User: Which surface does this antibody Fv cover on its target, a putative bacterial pterin-4-alpha-carbinolamine dehydratase?

Target: MELSEKKCISCEGAGSALADEEVEAMLMQIPGWEVSGIRIERTFRLSNFVEAMKLANQIAEIAEQENHHPDLHISWGKVRVELSTHSVGGLSENDFIVAAKINKIWDREEHEQAI

Starting Fv: VH: DVQLQESGPSLVKPSQTLSLTCSVTGDPDIESPRSWIRKFPGNRLEYMGFVFFNGKAYYNPSLKSRISITRDTSKNQYYLDLNSVTTEDTATYYCANENLDYWGQGTLVTVSA VL: DIVLTQSPATLSVTPGNSVSLSCRASQSISDKLHWYQQKSHESPRLLIKYADELESGIPSRFSGSGSGTDFTLSINSVETEDFGMYFCQQDKEKLPTFGGGTKLEIK

Co-folded model of the target and the binder:
Amino acid sequence: MELSEKKCISCEGAGSALADEEVEAMLMQIPGWEVSGIRIERTFRLSNFVEAMKLANQIAEIAEQENHHPDLHISWGKVRVELSTHSVGGLSENDFIVAAKINKIWDREEHEQAI
Amino acid sequence: DVQLQESGPSLVKPSQTLSLTCSVTGDPDIESPRSWIRKFPGNRLEYMGFVFFNGKAYYNPSLKSRISITRDTSKNQYYLDLNSVTTEDTATYYCANENLDYWGQGTLVTVSA
Amino acid sequence: DIVLTQSPATLSVTPGNSVSLSCRASQSISDKLHWYQQKSHESPRLLIKYADELESGIPSRFSGSGSGTDFTLSINSVETEDFGMYFCQQDKEKLPTFGGGTKLEIK
């Protein structure tokens, strides 16, 4: 099952952060994302501020559906997305699930615009 | 507005434990990690460590056996304990949020006999 | 550990002139470099995040550039309130580190 098809689960109180080997394997499934500190992140470049806000709203819908929320840094033509799981003290599979769903939206829009 | 305030003694004797409290107000992200940083005489900054909401902490290896960072989420407070201090631990101690964009005022702690 | 080397250690400048401060990382940190100002008896103040993003409320005479290992903070037309210490900081790894600082002083 691909990450973008999975559903986030609660990590409250019981989970542990992914080991480095697990993070490396999952990172290969979400191209464009990188590990930075205790987070994974990706910066998306867009043509203007309105397009940046459009992507940010699409990400917000994913985050609410999964009950797992990234930090968003929005500026003209740019959205930087950061994911981590504070309750486990690092990264969890949920971070990668949300990242994969964001990639799916991004890849779909790029394909549609190319037509 | 996010506000952080350090409190604790300004003078500690060698071999004792330095204990500081950081009180946080105005931060809606109560789950974010919280940090301790110190500045030595001579303007050198050292990141000491941080603590997650669940109490898991990460420490600078140079301090590893002497440092403890804990939190009481019901009081929105975070604590630094530094054991077995020497005069080399004389510094201004700061608490800060995860991204180091909000810092407390700092508290000078002098270690002296 | 990622070591940040700042140069010069001290920079003397006449107000109105422009300056550049250097920070070099011991290995690539992509754009995960941040710049702080600290004046006497004050807490550090974030100026630039992610190498080139000006923090809200910071005068536009400050700017940052670079990626990877070589980073620069520029101050166009230095003002008297700009004198003090400048630090770079990286958070590419789990534990941040700071550079040794550059003191900006009046010539």

Expert: It covers strands rich in charged residues, including Glu34, Arg39, Glu41, Arg80 and Glu82, along with a loop bearing Ile38 and the stretch from His86 to Gly89. All structures and binding effects here are computed, not observed. H: and L: mark the antibody's heavy and light chains, each numbered sequentially, and unprefixed residues belong to the target. Each variant is compared with the parent sequence, the best design up to that point.

User: Is H:Pro33 to Glu with L:Tyr50 to Thr expected to enhance or reduce affinity?

Expert: It is expected to reduce it sharply. In the parent, H:Pro33 rests against His86, while L:Tyr50 lies against Arg80 and hydrogen-bonds to Glu82. The variant has no reliable pose. Threonine may lack tyrosine's reach, but either substitution could be responsible.

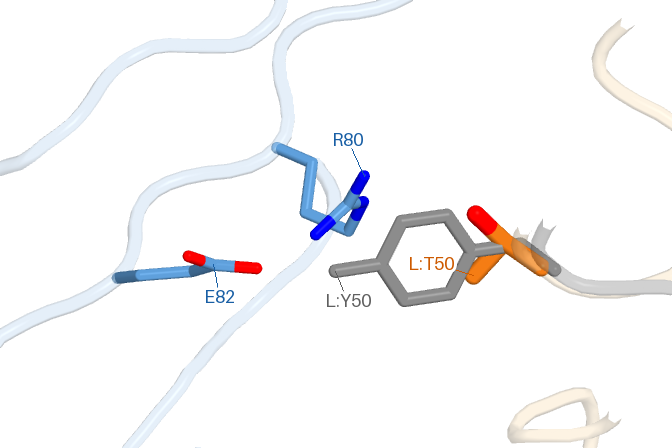
L:Tyr50 to Thr near Arg80 and Glu82, with the old side chain gray, the new one orange and target residues blue. These views use one predicted model apiece and draw its polar contacts as dashes; the discussion ignores those that don't recur across predictions.

User: Evaluate H:Tyr58 to Thr with L:Glu93 to Asn.

Expert: It probably matches the parent. H:Tyr58 in CDR-H2 only grazes Gly89, and threonine makes no lasting contact. L:93 in CDR-L3 brushes Gly37 either way. H:Lys56 gains packing and a backbone hydrogen bond at Gly89, without evident benefit.

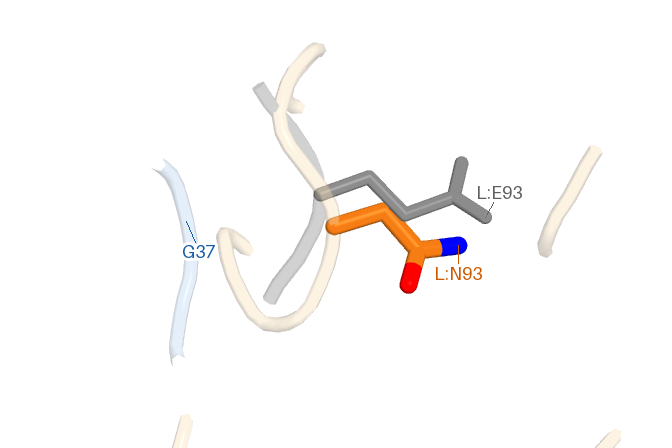
L:Glu93 to Asn beside Gly37.

User: What does H:Lys56 to Arg do to affinity?

Expert: Predicted affinity holds steady. Lysine skims Gly89, and arginine skims both Gly89 and Ala17, keeping the charge without finding an acidic partner. H:Phe52 adds contact with Gly90.

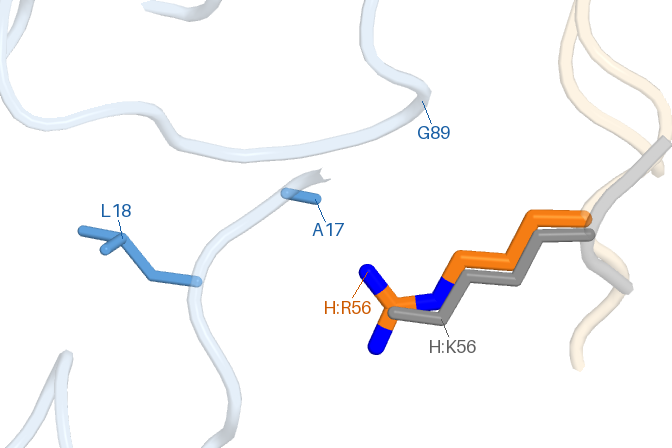
H:Lys56 to Arg near Ala17, Leu18 and Gly89, with the old binder overlaid on the new pose.

User: Where does L:Glu93 to Gly stand?

Expert: Level with the parent, as modelled. Slight contact with Gly37 survives removal of the side chain, suggesting that the glutamate contributes little.

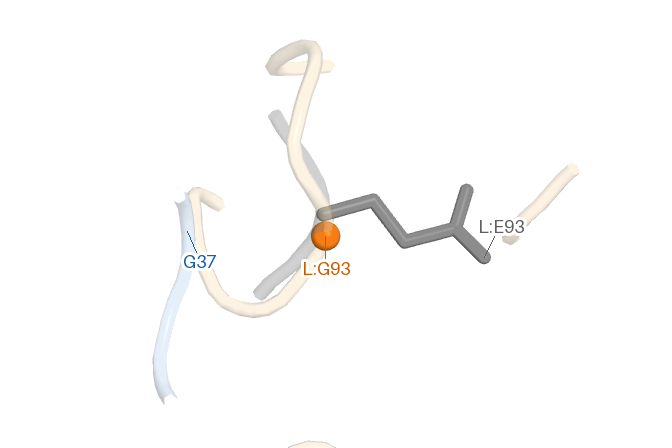
L:Glu93 to Gly beside Gly37.

User: Should H:Glu31 to Lys enhance or reduce affinity?

Expert: It is expected to do neither. A glancing contact between CDR-H1 and His86 becomes a backbone hydrogen bond, which needs no particular side-chain charge. The parent stays.

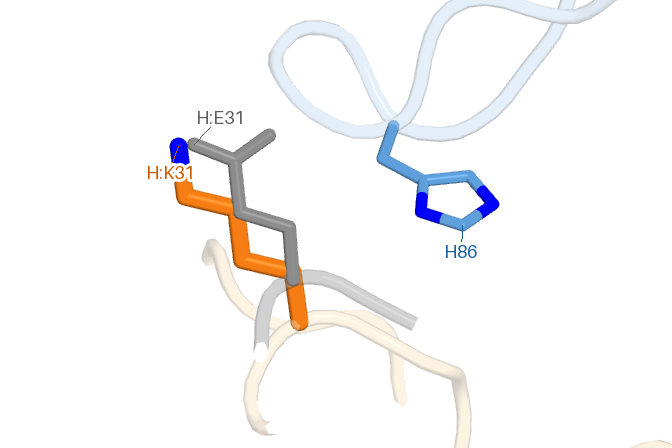
H:Glu31 to Lys beside His86.

User: How does L:Lys32 to Arg compare?

Expert: It probably outperforms the parent, and is carried forward. In CDR-L1, lysine forms salt bridges with Glu34 and Glu41. Arginine pairs with Glu41 and Glu82 instead, still nestling against Ser36 and Glu41. L:Lys92 gains packing and a hydrogen bond at Ser36. The broad guanidinium group may span these acids better, outweighing its closeness to positive Arg80 and the loss of L:Glu53's salt bridge to that residue.

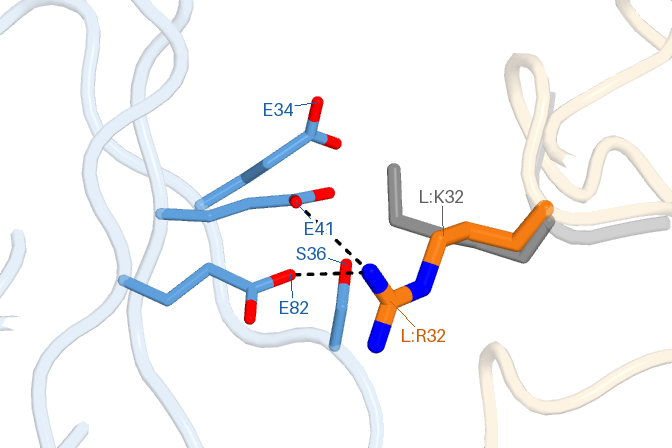
L:Lys32 to Arg among Glu34, Ser36, Glu41 and Glu82.

User: What does H:Tyr58 to Thr do on its own?

Expert: Nothing meaningful to predicted affinity. The faint contact with Gly89 disappears again, so the ring seems dispensable.

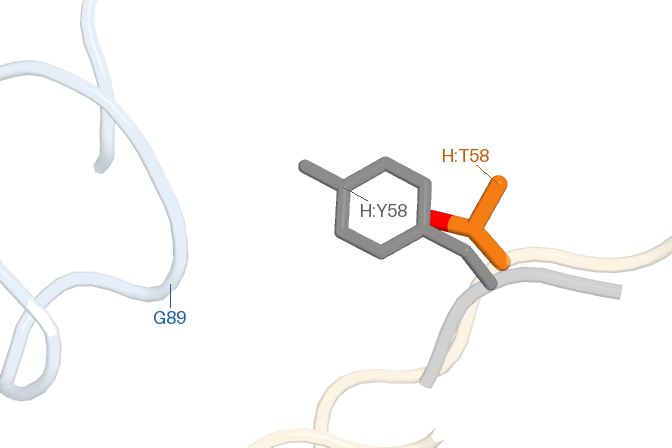
H:Tyr58 to Thr near Gly89.

User: Where does H:Glu31 to Trp stand?

Expert: It is predicted to be level with the parent. Glutamate, which in this parent makes a backbone hydrogen bond to His86, gives way to a ring lying across His86 and Ser87. H:Glu98 also gains a hydrogen bond to His86. The exchange appears to be even.

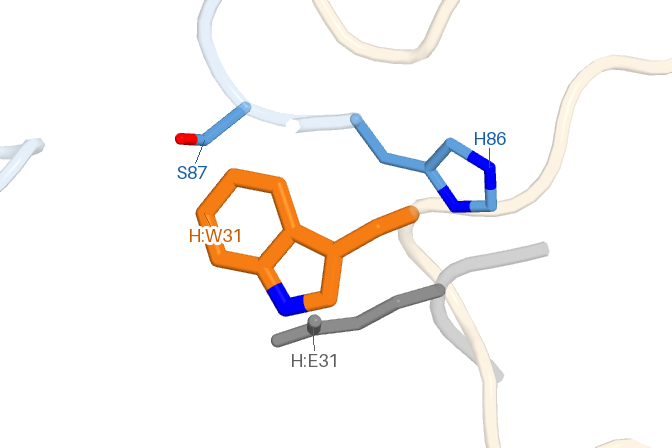
H:Glu31 to Trp beside His86 and Ser87.

User: Is L:Glu93 to His with L:Lys94 to Trp expected to enhance or reduce affinity?

Expert: It is expected to reduce it greatly, with no dependable pose remaining. L:Glu93 merely brushes Gly37, whereas L:Lys94 forms a salt bridge with Asp20 and leans on Ile38. Trading that charge for bulk is a plausible cause, but neither substitution is tested alone.

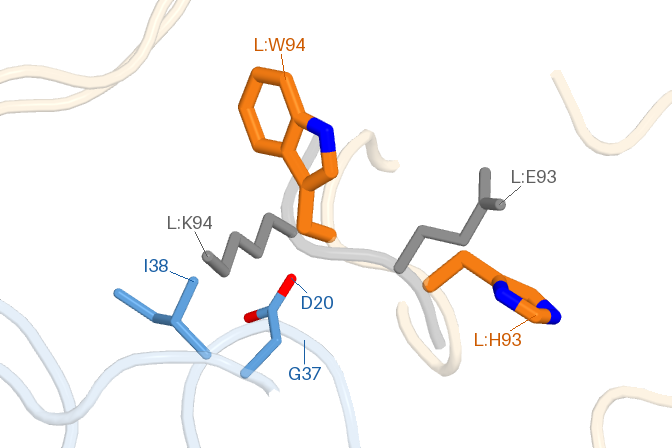
L:Lys94 to Trp and L:Glu93 to His near Asp20, Gly37 and Ile38.

User: Evaluate L:Lys92 to Tyr.

Expert: It probably falls far short of the parent. This CDR-L3 lysine pairs with Glu34, lies along Ser36, and hydrogen-bonds to Ser36 and the Val35 backbone. Its own backbone bonds to Gly37's. Tyrosine yields no credible pose, perhaps because it cannot supply a positive tip on a flexible chain.

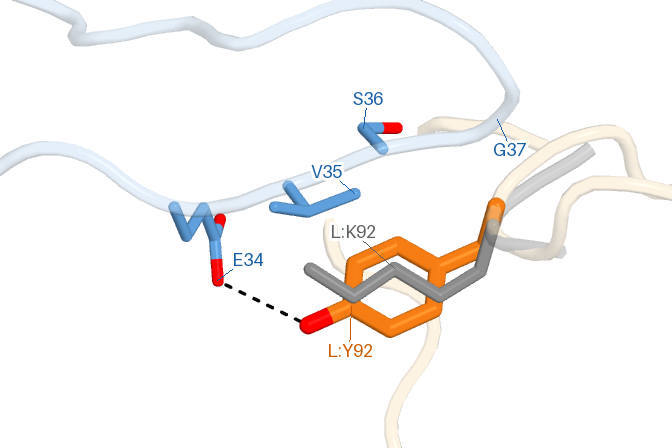
L:Lys92 to Tyr beside Glu34, Val35, Ser36 and Gly37.

User: What does H:Tyr58 to Lys with L:Ser30 to Gly do to affinity?

Expert: Predicted affinity hardly moves. The light touch on Gly89 and L:Ser30's hydrogen bond to Glu34 both go, and neither new residue holds a contact. That hydrogen bond seems expendable.

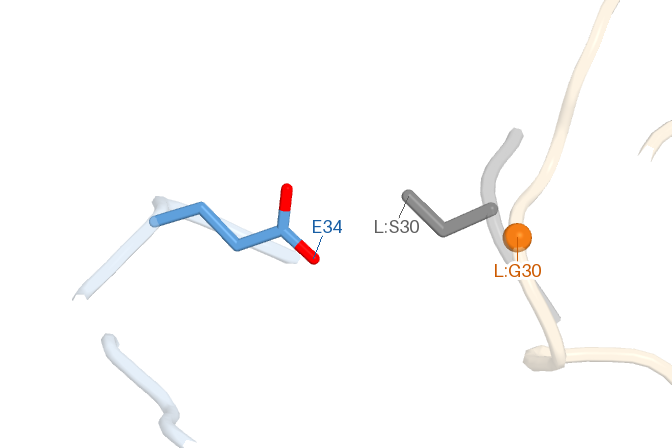
L:Ser30 to Gly near Glu34.

User: Where does L:Tyr50 to Glu stand?

Expert: Far behind the parent in predicted binding, with no trustworthy pose. Glutamate might seem a good partner for Arg80, but it removes the CDR-L2 ring lying against that residue and the hydroxyl that bonds to Glu82. As with threonine earlier, losing both could explain the result, and here Glu82 may also repel the new charge.

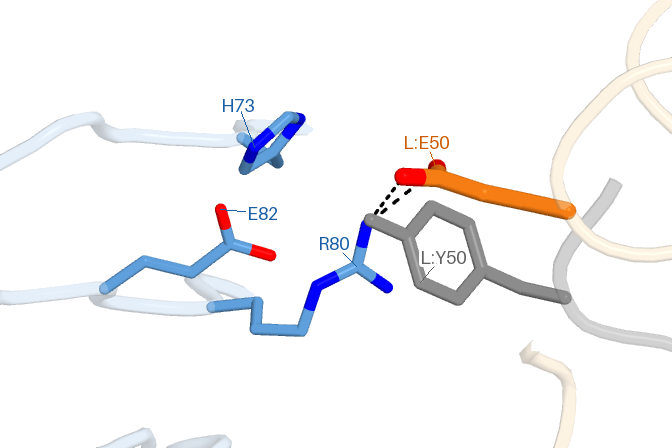
L:Tyr50 to Glu near His73, Arg80 and Glu82.

User: Should H:Phe52 to Ile enhance or reduce affinity?

Expert: It is expected to reduce it. The CDR-H2 phenylalanine covers Ile38 and Gly89, while isoleucine keeps only Gly89, and H:Phe50 loses Ile38 too. A smaller, branched side chain apparently cannot maintain this hydrophobic cluster.

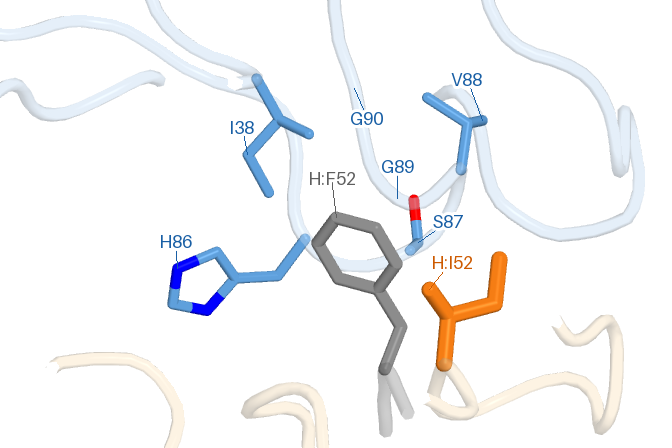
H:Phe52 to Ile near Ile38 and the stretch from His86 to Gly90.

User: How does L:Lys92 to Ser compare?

Expert: It probably underperforms the parent badly, and no convincing pose emerges. Serine can hydrogen-bond but is short and uncharged. With small and large replacements both faring poorly, lysine's reach and charge along the stretch from Glu34 to Gly37 seem to be what matters.

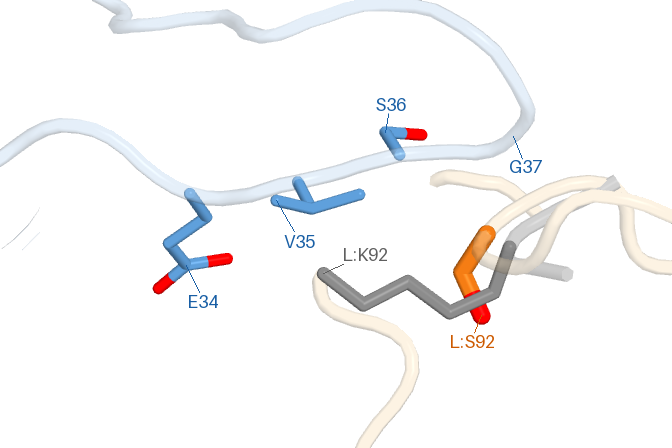
L:Lys92 to Ser beside Glu34, Val35, Ser36 and Gly37.

User: What does H:Ser32 to Ala do to affinity?

Expert: Nothing appreciable, by prediction. Both residues only skim His86, so the hydroxyl appears unneeded.

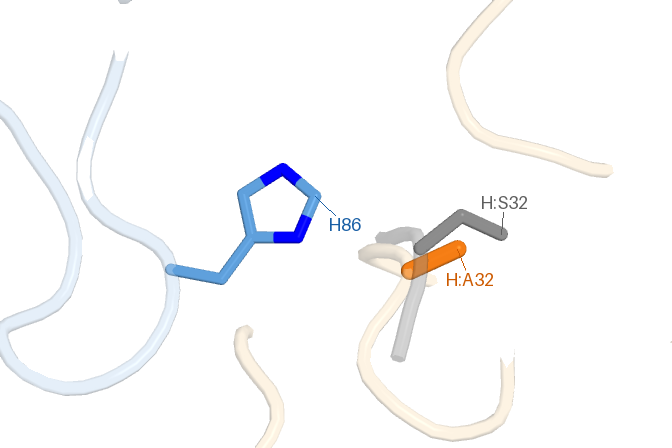
H:Ser32 to Ala near His86.

User: Where does L:Asp31 to Ile stand?

Expert: Behind the parent, as computed. This CDR-L1 aspartate sits near the like-charged Glu41 but forms a salt bridge with Arg80. Isoleucine just grazes Arg80, and L:Tyr50 loses its hydrogen bond to Glu82. Those losses seem to outweigh any relief from repulsion.

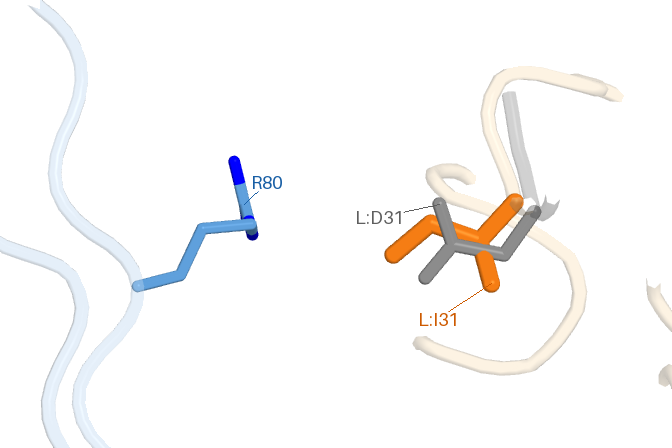
L:Asp31 to Ile beside Arg80.

User: Is H:Phe53 to Leu with L:Glu93 to Gly expected to enhance or reduce affinity?

Expert: It is expected to enhance it, and both substitutions enter the parent sequence. The contacts do not explain why: H:53 in CDR-H2 has no stable target contact before or after, and L:93 still brushes Gly37. Glycine alone makes no difference in the earlier parent, but leucine is never tested alone, so the gain belongs to the pair.

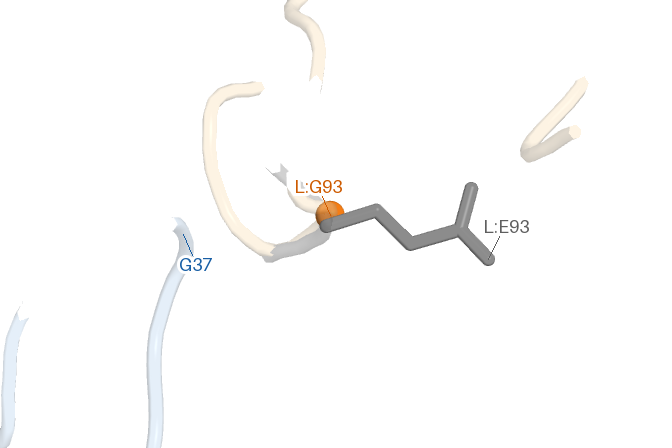
L:Glu93 to Gly next to Gly37.

User: Evaluate H:Asn99 to Arg.

Expert: It probably outperforms the parent, and is kept. Asparagine in CDR-H3 scarcely reaches Arg39, whereas arginine forms salt bridges with Asp71 and Glu82, which likely outweigh repulsion from Arg39. H:Glu98 also settles against Ile38, and L:Ser30 hydrogen-bonds to Glu34.

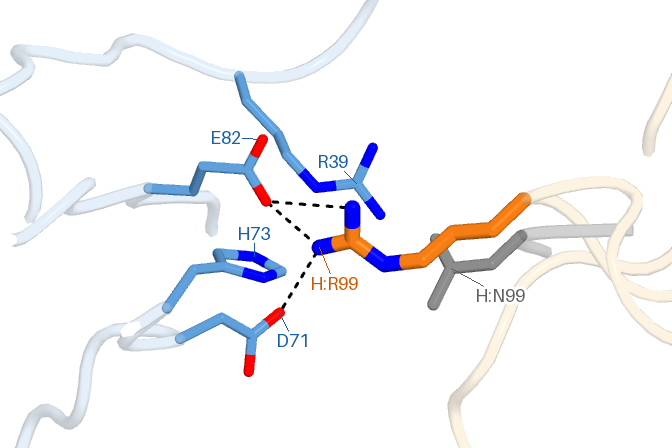
H:Asn99 to Arg among Arg39, Asp71, His73 and Glu82.

User: Which design is best overall?

Expert: The one combining L:Lys32 to Arg, H:Phe53 to Leu, L:Glu93 to Gly and H:Asn99 to Arg. It is predicted to bind far better than the starting Fv, though confidence in its modelled interface is only moderate.

Final Fv: VH: DVQLQESGPSLVKPSQTLSLTCSVTGDPDIESPRSWIRKFPGNRLEYMGFVFLNGKAYYNPSLKSRISITRDTSKNQYYLDLNSVTTEDTATYYCANERLDYWGQGTLVTVSA VL: DIVLTQSPATLSVTPGNSVSLSCRASQSISDRLHWYQQKSHESPRLLIKYADELESGIPSRFSGSGSGTDFTLSINSVETEDFGMYFCQQDKGKLPTFGGGTKLEIK

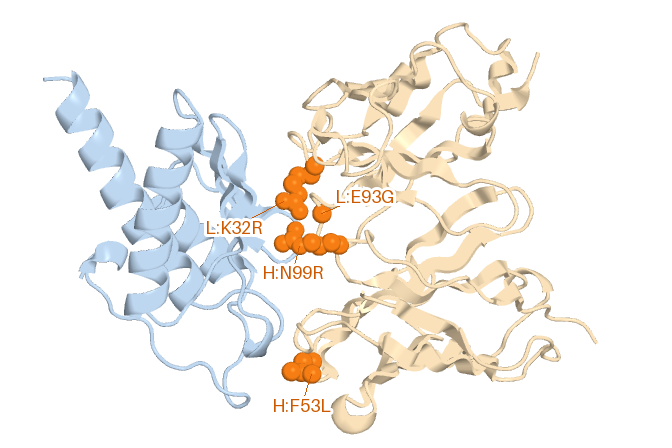
The final complex, with the target pale blue, the binder pale orange and side chains that differ from the start as orange spheres.

User: What does this target want from a binder?

Expert: The predictions favor long, positive side chains facing its acids: lysine at L:92 for Glu34, arginine at L:32 for Glu41 and Glu82, and arginine at H:99 for Asp71 and Glu82. They also favor aspartate at L:31 for Arg80, tyrosine at L:50 spanning Arg80 and Glu82, and phenylalanine at H:52 over Ile38 and Gly89. H:Phe50 on Ile38, H:Glu98 at Arg39 and L:Glu53 at Lys78 add contacts but are untested.

The substitutions tried at H:31, H:32, H:56, H:58 and L:30 are tolerated without gain, while H:Leu53 with L:Gly93 helps for reasons that remain unclear. The predictions argue against replacing L:Lys92, losing the rings at L:50 or H:52, or making L:31 hydrophobic. H:Pro33 and L:Lys94 are also safer left alone, although the evidence for each comes only from a paired substitution.